# Antibody Fv variants against COX assembly mitochondrial protein

The target was COX assembly mitochondrial protein from Protostomia: MTESANTSKYADTTKGPLGLGDPNDTSLRKVELNVKIPQKMRDKARTEKCVELVKAFEECVRNNKFLFFMNCRAENKLMQECQGKWWNDEEFRKECTKEYLEERAEYRRTGITVIPNKLHR

The starting Fv, with its heavy chain (HC) and light chain (LC) each numbered sequentially, was: VH: QVQLVQSGAEVKKPGASVKVSCKASGYDFDFSLIHWVRQAPGQGLEWMGRIINMFDLTKYAPRLQDRVTMTRDTSTSTVYMELSSLRSEDTAVYYCARQSLNEDDNEMVWGQGTTVTVSS VL: DVVMTQSPLSLPVTLGQPASISCKSSQSLVHKDGNSLLNWFQQRPGQSPRRLIYKGSNRDSGVPDRFSGSGSGTDFTLKISRVEAEDVGVYYCMQMYSPMLTFGQGTRLEIK

Here is the predicted structure of the unmutated complex.
Amino acid sequence: MTESANTSKYADTTKGPLGLGDPNDTSLRKVELNVKIPQKMRDKARTEKCVELVKAFEECVRNNKFLFFMNCRAENKLMQECQGKWWNDEEFRKECTKEYLEERAEYRRTGITVIPNKLHR
Amino acid sequence: QVQLVQSGAEVKKPGASVKVSCKASGYDFDFSLIHWVRQAPGQGLEWMGRIINMFDLTKYAPRLQDRVTMTRDTSTSTVYMELSSLRSEDTAVYYCARQSLNEDDNEMVWGQGTTVTVSS
Amino acid sequence: DVVMTQSPLSLPVTLGQPASISCKSSQSLVHKDGNSLLNWFQQRPGQSPRRLIYKGSNRDSGVPDRFSGSGSGTDFTLKISRVEAEDVGVYYCMQMYSPMLTFGQGTRLEIK
Repeated sequence: MTESANTSKYADTTKGPLGLGDPNDTSLRKVELNVKIPQKMRDKARTEKCVELVKAFEECVRNNKFLFFMNCRAENKLMQECQGKWWNDEEFRKECTKEYLEERAEYRRTGITVIPNKLHR
Repeated sequence: QVQLVQSGAEVKKPGASVKVSCKASGYDFDFSLIHWVRQAPGQGLEWMGRIINMFDLTKYAPRLQDRVTMTRDTSTSTVYMELSSLRSEDTAVYYCARQSLNEDDNEMVWGQGTTVTVSS
Repeated sequence: DVVMTQSPLSLPVTLGQPASISCKSSQSLVHKDGNSLLNWFQQRPGQSPRRLIYKGSNRDSGVPDRFSGSGSGTDFTLKISRVEAEDVGVYYCMQMYSPMLTFGQGTRLEIK
């Protein structure tokens, strides 16, 4: 389920218990495939898969202020290599897609957004 | 292909605030450093500050630090620059410019500019 | 504050001839790794600025090889080996060494 073939617009919402969409629908709209799931992948890689490398880079940036580009190259490279690996991992994409759909279903059922934020943002 | 699209022109009265947006596409928003640079009519370029999107870390030009705020919204891939207590000398074109955190990406991309006019 | 001083401020050049723009900083821009943290920008009439040179001498992507940067420490030069009509505009140097980035005053390049 990639997207609606509608040339002018894709389907935005459907019915559902709160008018927020069908909780049991597992189809994905273009914006979900191209924006929302990629955002979830980047956030999850940063906060769950590459946590220590991201923390090391952030600490280096804070300690080196304006010169961090010159002084934090190794930390930056290690962090980006880790995030790049997960970005290209198809099982990770499937995991993030599944979690996205579960969160969307819960939202459509209750109107309440779940925000699992271990490192905020 | 990296693109930065800024919000439209603004006309403000002295003492007001302005908030200019810079929406990014074609790159990883988290791996970006966004600069803000302004240019008064007939004048040179003045650096205002920058934000590191991944960490929400800002650095402002000392001359402006009491009046400028830079924020970002990762969900919309947008950076904002707000300048308060506007004066006539704040009349300028305001640019955002992206610098990648990735050393292999040496390109620096500029937005189209946003004209802010401060007049009574 | 690191003060960046460009010369000349106005540079009329005959088409096809070389051009040279000087930029001097009030303090050294050399980082411990040997790189000079100095950039050059071009702003064509009615356009946004474009980076030409970073770290003193590295040409940015898509910048013609007739543009070159040289110098180190406090003295920097941007050269155009053969000026073309499309090179008309204002050229700025900018330091990235101090906590406050600063630009030179700009050099207006014109075809005479």

Every structure and effect described here came from a computed prediction of the interface, not from measurement.

## Variant 1: HC M54V and LC N35Y

HC Met54 in CDR-H2, which lay against target Arg46 and Met79, became valine. LC Asn35 in CDR-L1, which only grazed target Arg73, became tyrosine. The pair was computed to be roughly neutral, and the starting design remained the baseline.

HC Val54 kept target Arg46 but no longer reached Met79, while LC Tyr35 met target Met70. HC Phe31 and Leu101 lost contacts with target Gln80. The added packing may have offset these losses.

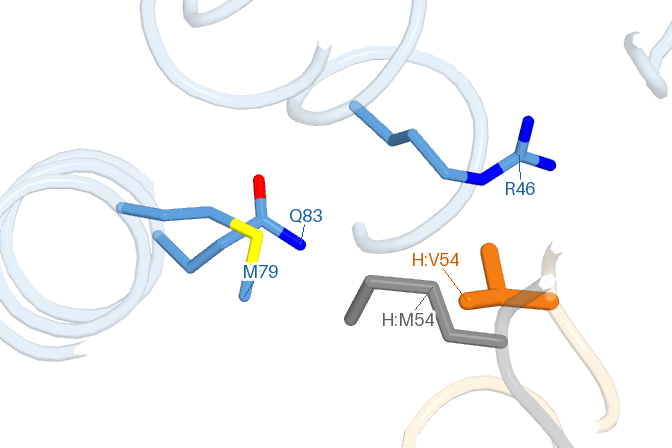
HC M54V is shown with target Arg46, Met79 and Gln83, with the old side chain gray, the new one orange and target residues blue. Only one of the repeated predictions is pictured each time, with dashes for its possible hydrogen bonds; the text follows the consensus of the predictions, so the two can differ.

## Variant 2: HC F55G and HC L101M

Glycine replaced HC Phe55, whose ring rested on target Val54, Phe57 and Glu58. Methionine replaced HC Leu101 in CDR-H3, which touched target Phe68 and Phe69 and made backbone hydrogen bonds to Asn76 and Gln80. The variant was expected to be a weaker binder and was dropped.

The pose shifted. HC Gly55 held no steady contact, while HC Met101 touched target Phe57, Phe68 and Phe69 without the backbone bonds. New packing appeared at target Trp87, but HC Asp30 lost its salt bridge to target Arg46. Removing the ring plausibly cost an anchor, although either substitution could have contributed.

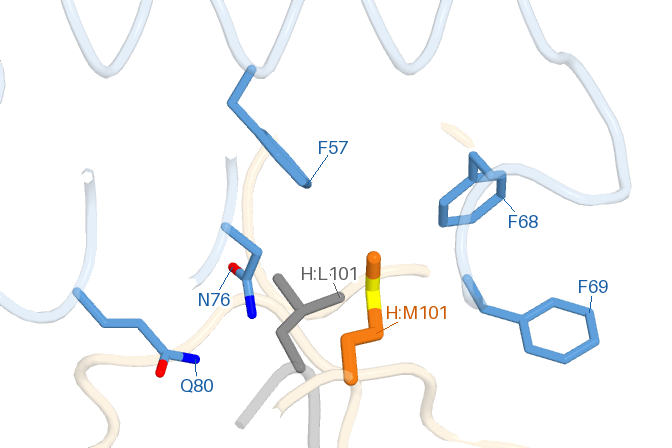
HC L101M is shown among target Phe57, Phe68, Phe69, Asn76 and Gln80.

## Variant 3: HC L101S and LC L101V

HC Leu101, beside target Phe68 and Phe69, was changed to serine, and LC Leu101 in CDR-L3, against target Phe66, to valine. This combination was computed to be strongly unfavorable, so the baseline stood.

The Fv could not be placed reliably, leaving no contacts to interpret. A small polar serine among aromatic rings seemed a likelier cause than the modest shortening to valine, but the two were not separated.

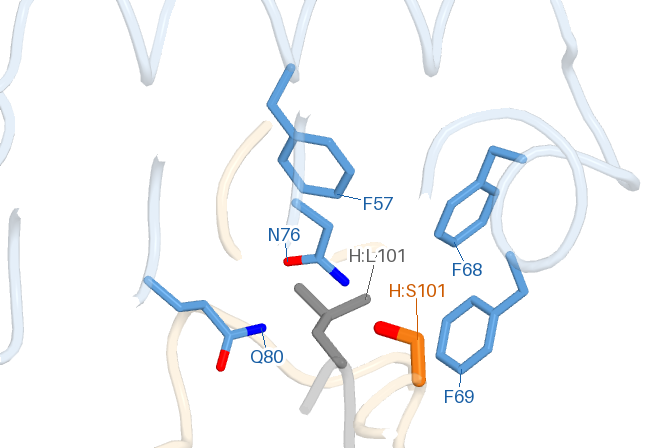
HC L101S is overlaid on the baseline pose near target Phe57, Phe68 and Phe69.

## Variant 4: HC F31M and HC I52D

Methionine replaced HC Phe31 in CDR-H1, which contacted target Met79, Gln80 and Gln83. Aspartate replaced HC Ile52 in CDR-H2, which sat against target Phe68. A much weaker binder was expected, and neither substitution was kept.

No dependable binding arrangement emerged. Burying a carboxylate against a phenyl ring strips away water without supplying a polar partner, which made HC Asp52 the more probable source of the loss.

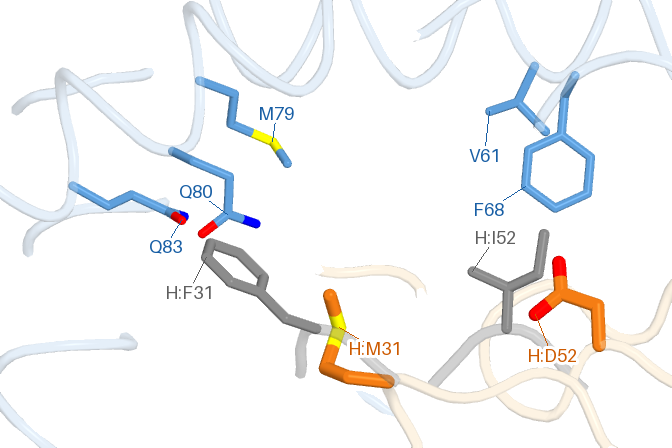
HC F31M and I52D are shown with target Phe68, Met79, Gln80 and Gln83.

## Variant 5: LC D33L and LC L37W

In CDR-L1, LC Asp33, salt-bridged to target Arg73, became leucine, and LC Leu37, touching target Met70, became tryptophan. Predicted binding was essentially unchanged, and the baseline was retained.

LC Leu33 made no lasting contact, and LC Trp37 still met target Met70. The salt bridge disappeared, but so did the close approach of LC Lys55 to target Arg73. Losing an attraction and a repulsion together may have balanced out.

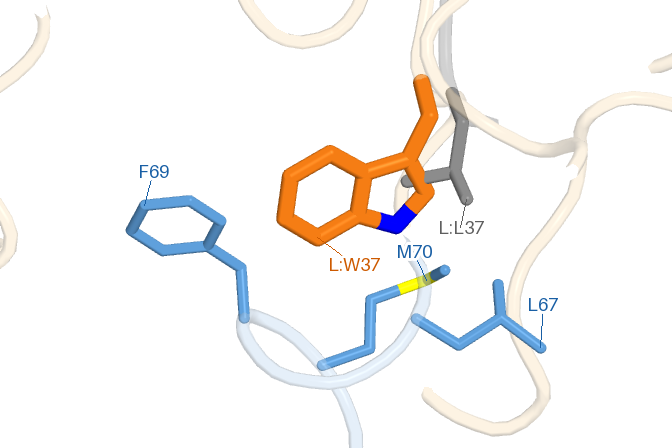
LC L37W is shown beside target Leu67, Phe69 and Met70.

## Variant 6: HC L57I and HC E103L

HC Leu57 in CDR-H2, which leaned on target Arg62, became isoleucine. HC Glu103 in CDR-H3, which lay along target Arg73 and formed a salt bridge with it, became leucine. The variant was expected to be a stronger binder and became the baseline.

HC Ile57 kept the same partner. HC Leu103 nestled among target Phe57, Phe69, Arg73 and Asn76, with backbone hydrogen bonds to the last two, while HC Asp104 took over pairing with target Arg73. The hydrogen bond to target Gln80 passed from HC Leu101 to Asn102. Leucine probably suited the aromatic patch better than glutamate while its neighbor satisfied the charge, though a contribution from HC Ile57 could not be excluded.

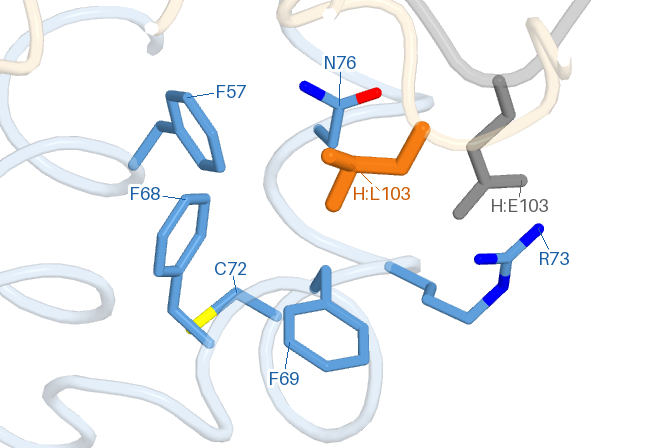
HC E103L is shown with target Phe57, Phe69, Arg73 and Asn76, with the earlier binder laid onto the variant's pose.

## Variant 7: HC F55R

Arginine replaced HC Phe55, the CDR-H2 ring covering target Val54, Phe57 and Glu58. The substitution was computed to be highly unfavorable and was discarded.

The prediction gave no trustworthy placement. Although target Glu58 offered an opposite charge, this stretch of helix apparently needed a broad nonpolar face, which a flexible, charged side chain supplied poorly.

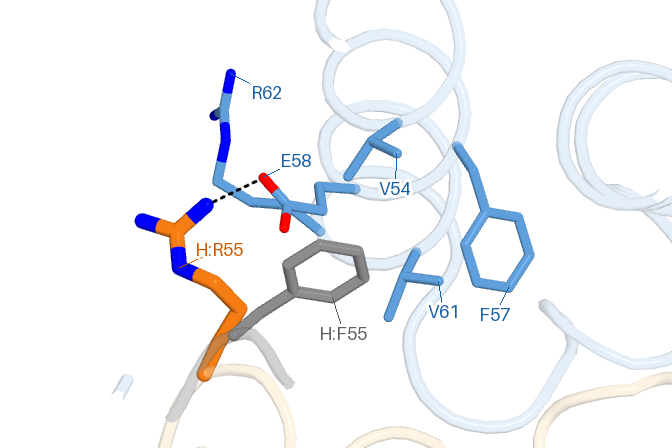
HC F55R is shown against target Val54, Phe57, Glu58, Val61 and Arg62.

## Variant 8: HC I57P and LC Y97R

HC Ile57, in contact with target Arg62, was changed to proline. LC Tyr97 in CDR-L3, which just brushed target Leu67, was changed to arginine. The result was expected to be a far weaker binder, leaving the baseline in place.

The complex was too uncertain to assign contacts. Proline may have distorted CDR-H2 by restricting its backbone, or arginine may have been poorly tolerated beside the target's hydrophobic loop.

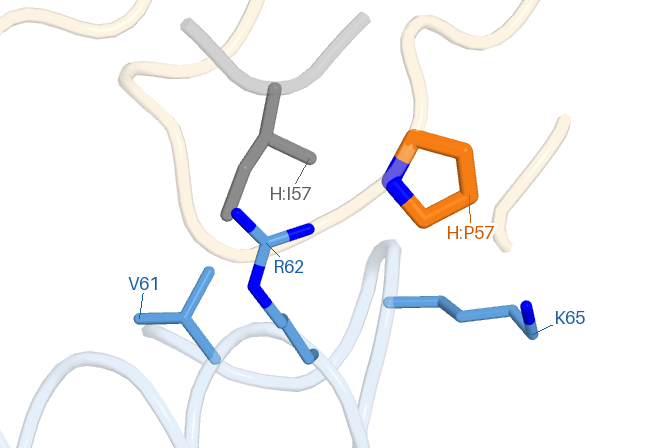
HC I57P is overlaid on the baseline pose beside target Val61, Arg62 and Lys65.

## Variant 9: HC N102D and HC L103E

HC Asn102, which touched and hydrogen-bonded to target Gln80, became aspartate. HC Leu103, seated among target Phe57, Phe69, Arg73 and Asn76, reverted to glutamate. Together they were computed to be unfavorable and were not carried forward.

HC Asp102 stayed against target Gln80 without the hydrogen bond. HC Glu103 regained its salt bridge to target Arg73 as HC Asp104 lost its own, and leucine's aromatic contacts and backbone bonds vanished. This supported a preference for leucine at HC position 103, without isolating it.

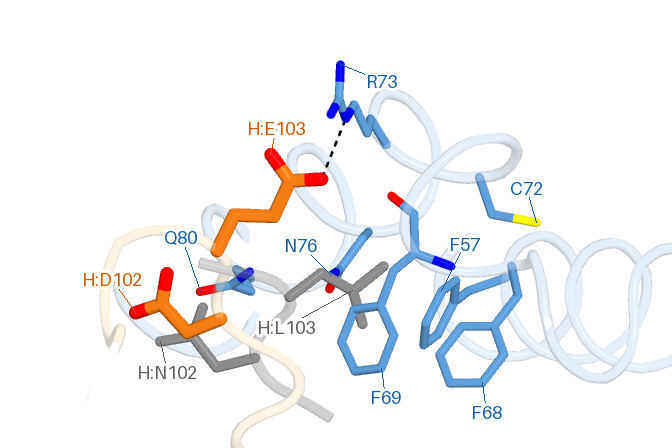
HC L103E and N102D are shown with target Phe57, Phe69, Arg73, Asn76 and Gln80.

## Variant 10: LC L101A

LC Leu101, which pressed against target Phe66, was shortened to alanine. The substitution was computed to be favorable and joined the baseline.

LC Ala101 made only glancing contact with target Phe66, which now met LC Met96 instead of LC Pro99. The smaller side chain may have let the ring settle differently against CDR-L3, although the contacts alone did not clearly explain the gain.

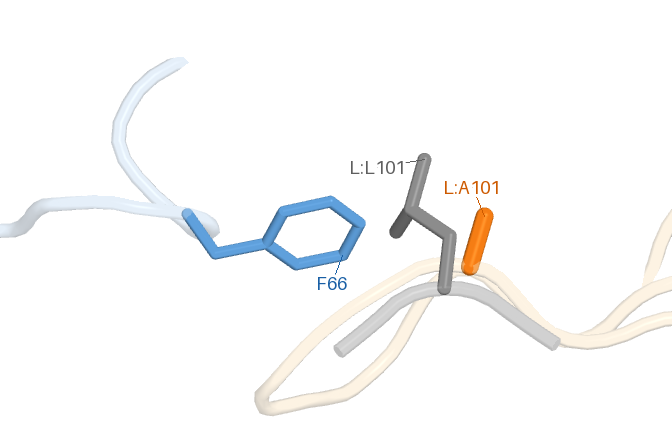
LC L101A is shown next to target Phe66.

## Variant 11: HC F31E and HC M54L

Glutamate replaced HC Phe31, which in this baseline touched target Met79 and Gln80. Leucine replaced HC Met54, then against target Arg46 and Val54. A stronger binder was expected, and both substitutions entered the baseline.

HC Glu31 formed a salt bridge with target Arg46 and hydrogen bonds with Gln80 and Gln83, while HC Leu54 contacted target Arg46 and Met79. HC Leu101 gained target Phe57 and LC Leu37 gained target Phe69, although HC Asn102 lost its hydrogen bond. A polar residue may have suited these polar neighbors better than a ring, or leucine may have improved the fit.

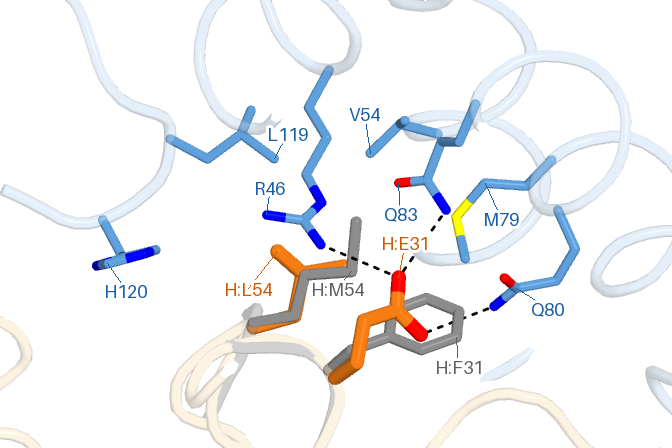
HC F31E and M54L are shown with target Arg46, Val54, Met79, Gln80 and Gln83.

## Variant 12: HC F55K and LC Y97L

HC Phe55, still on target Val54, Phe57 and Glu58, became lysine. LC Tyr97, at the fringe of target Phe66 and Leu67, became leucine. The pair was computed to be severely unfavorable and was set aside.

No reliable pose was obtained. The resemblance to HC F55R suggested that trading the ring for a positive charge was again costly, though losing LC Tyr97 might also have mattered.

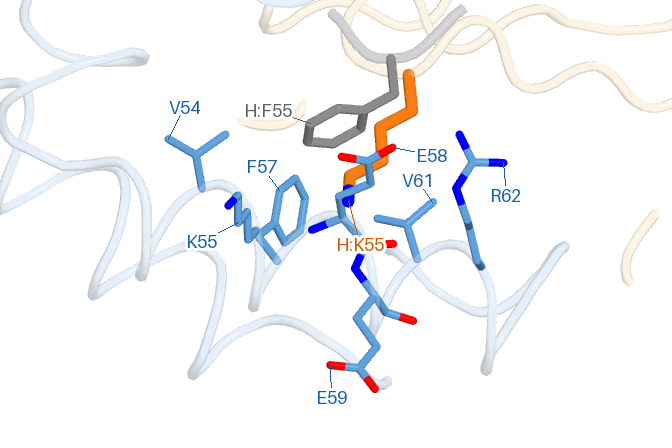
HC F55K is overlaid on the baseline pose near target Val54, Phe57 and Glu58.

## Variant 13: LC L37I

LC Leu37, lying against target Phe69 and Met70, was exchanged for isoleucine. The variant was expected to bind about as well as the baseline, which was kept.

LC Ile37 preserved both contacts. Together with the earlier tryptophan variant, this suggested that the position accepted hydrophobic side chains of several shapes.

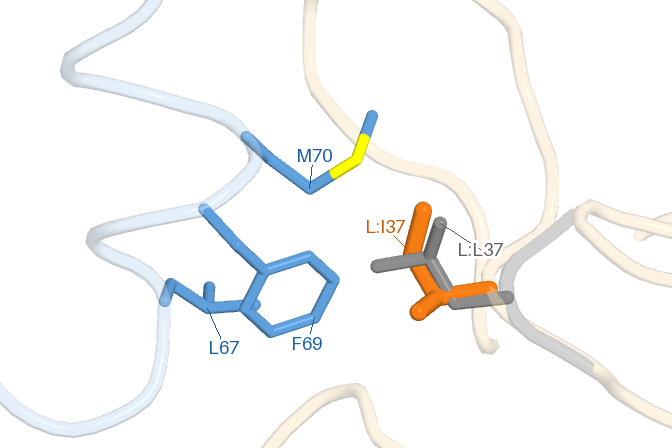
LC L37I is shown with target Leu67, Phe69 and Met70.

## Variant 14: LC K55M

Methionine replaced LC Lys55 in CDR-L2, which touched target Met70 and held its positive charge near target Arg73. The computed effect was negligible, and lysine stayed.

LC Met55 maintained the packing and removed the like-charge pairing. That repulsion was probably mild, perhaps because water screened it.

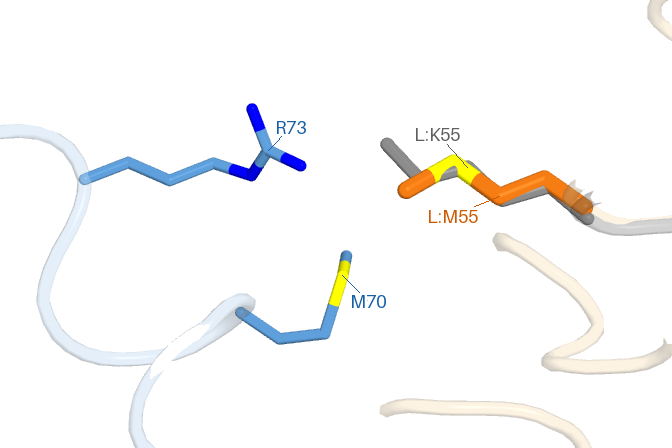
LC K55M is shown beside target Met70 and Arg73.

## Variant 15: HC E31S

HC Glu31, salt-bridged to target Arg46 and hydrogen-bonded to Gln80 and Gln83, became serine. Predicted binding hardly moved, and the baseline kept glutamate.

HC Ser31 only skimmed target Arg46 and Gln80, and HC Leu54 lost target Met79. Glutamate's polar bonds therefore seemed dispensable, and the gain in variant 11 may have owed more to removing the phenylalanine or to HC M54L.

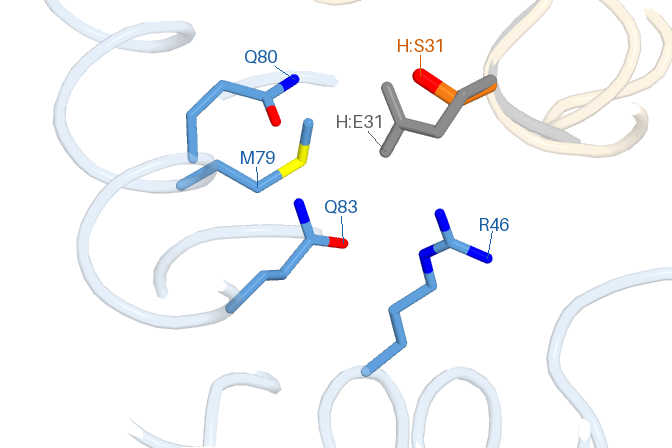
HC E31S is shown with target Arg46, Met79, Gln80 and Gln83.

## The resulting design

The best design carried HC F31E, M54L, L57I and E103L with LC L101A, and was expected to be a much stronger binder than the starting Fv.

Its sequence was: VH: QVQLVQSGAEVKKPGASVKVSCKASGYDFDESLIHWVRQAPGQGLEWMGRIINLFDITKYAPRLQDRVTMTRDTSTSTVYMELSSLRSEDTAVYYCARQSLNLDDNEMVWGQGTTVTVSS VL: DVVMTQSPLSLPVTLGQPASISCKSSQSLVHKDGNSLLNWFQQRPGQSPRRLIYKGSNRDSGVPDRFSGSGSGTDFTLKISRVEAEDVGVYYCMQMYSPMATFGQGTRLEIK

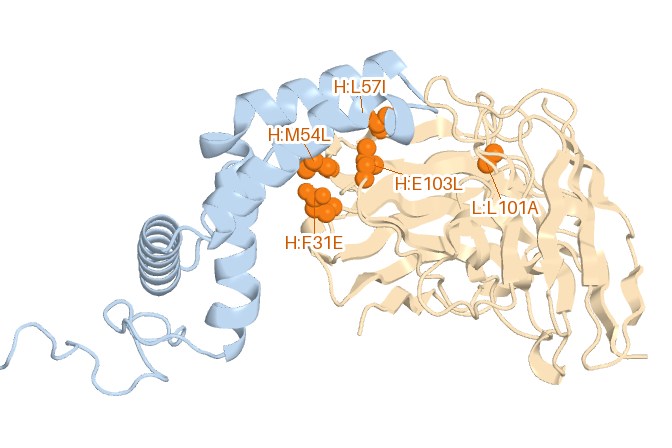
The whole final complex is shown with the target pale blue, the binder pale orange and side chains that differ from the start as orange spheres.

## What the target wanted from a binder

The predictions favored a hydrophobic center: phenylalanine at HC position 55 against target Val54, Phe57 and Glu58, and aliphatic side chains at HC positions 52, 101 and 103 around target Phe57, Phe68 and Phe69. The evidence was most direct for HC Phe55, since the others were changed only in pairs. Beside target Phe66, alanine was preferred to leucine at LC position 101.

Around that center, the best model paired HC Asp28, Asp30 and Asp104 with a basic rim formed by target Arg42, Arg46, Arg73 and Lys77, though these aspartates were never varied. HC position 31 accepted glutamate or serine, LC position 37 several hydrophobic shapes, and LC position 55 lysine or methionine.

The predictions argued against a positive charge at HC position 55. Less directly, through paired substitutions, they disfavored glycine there, polar or acidic residues facing the aromatic patch, proline at HC position 57 and replacement of LC Tyr97.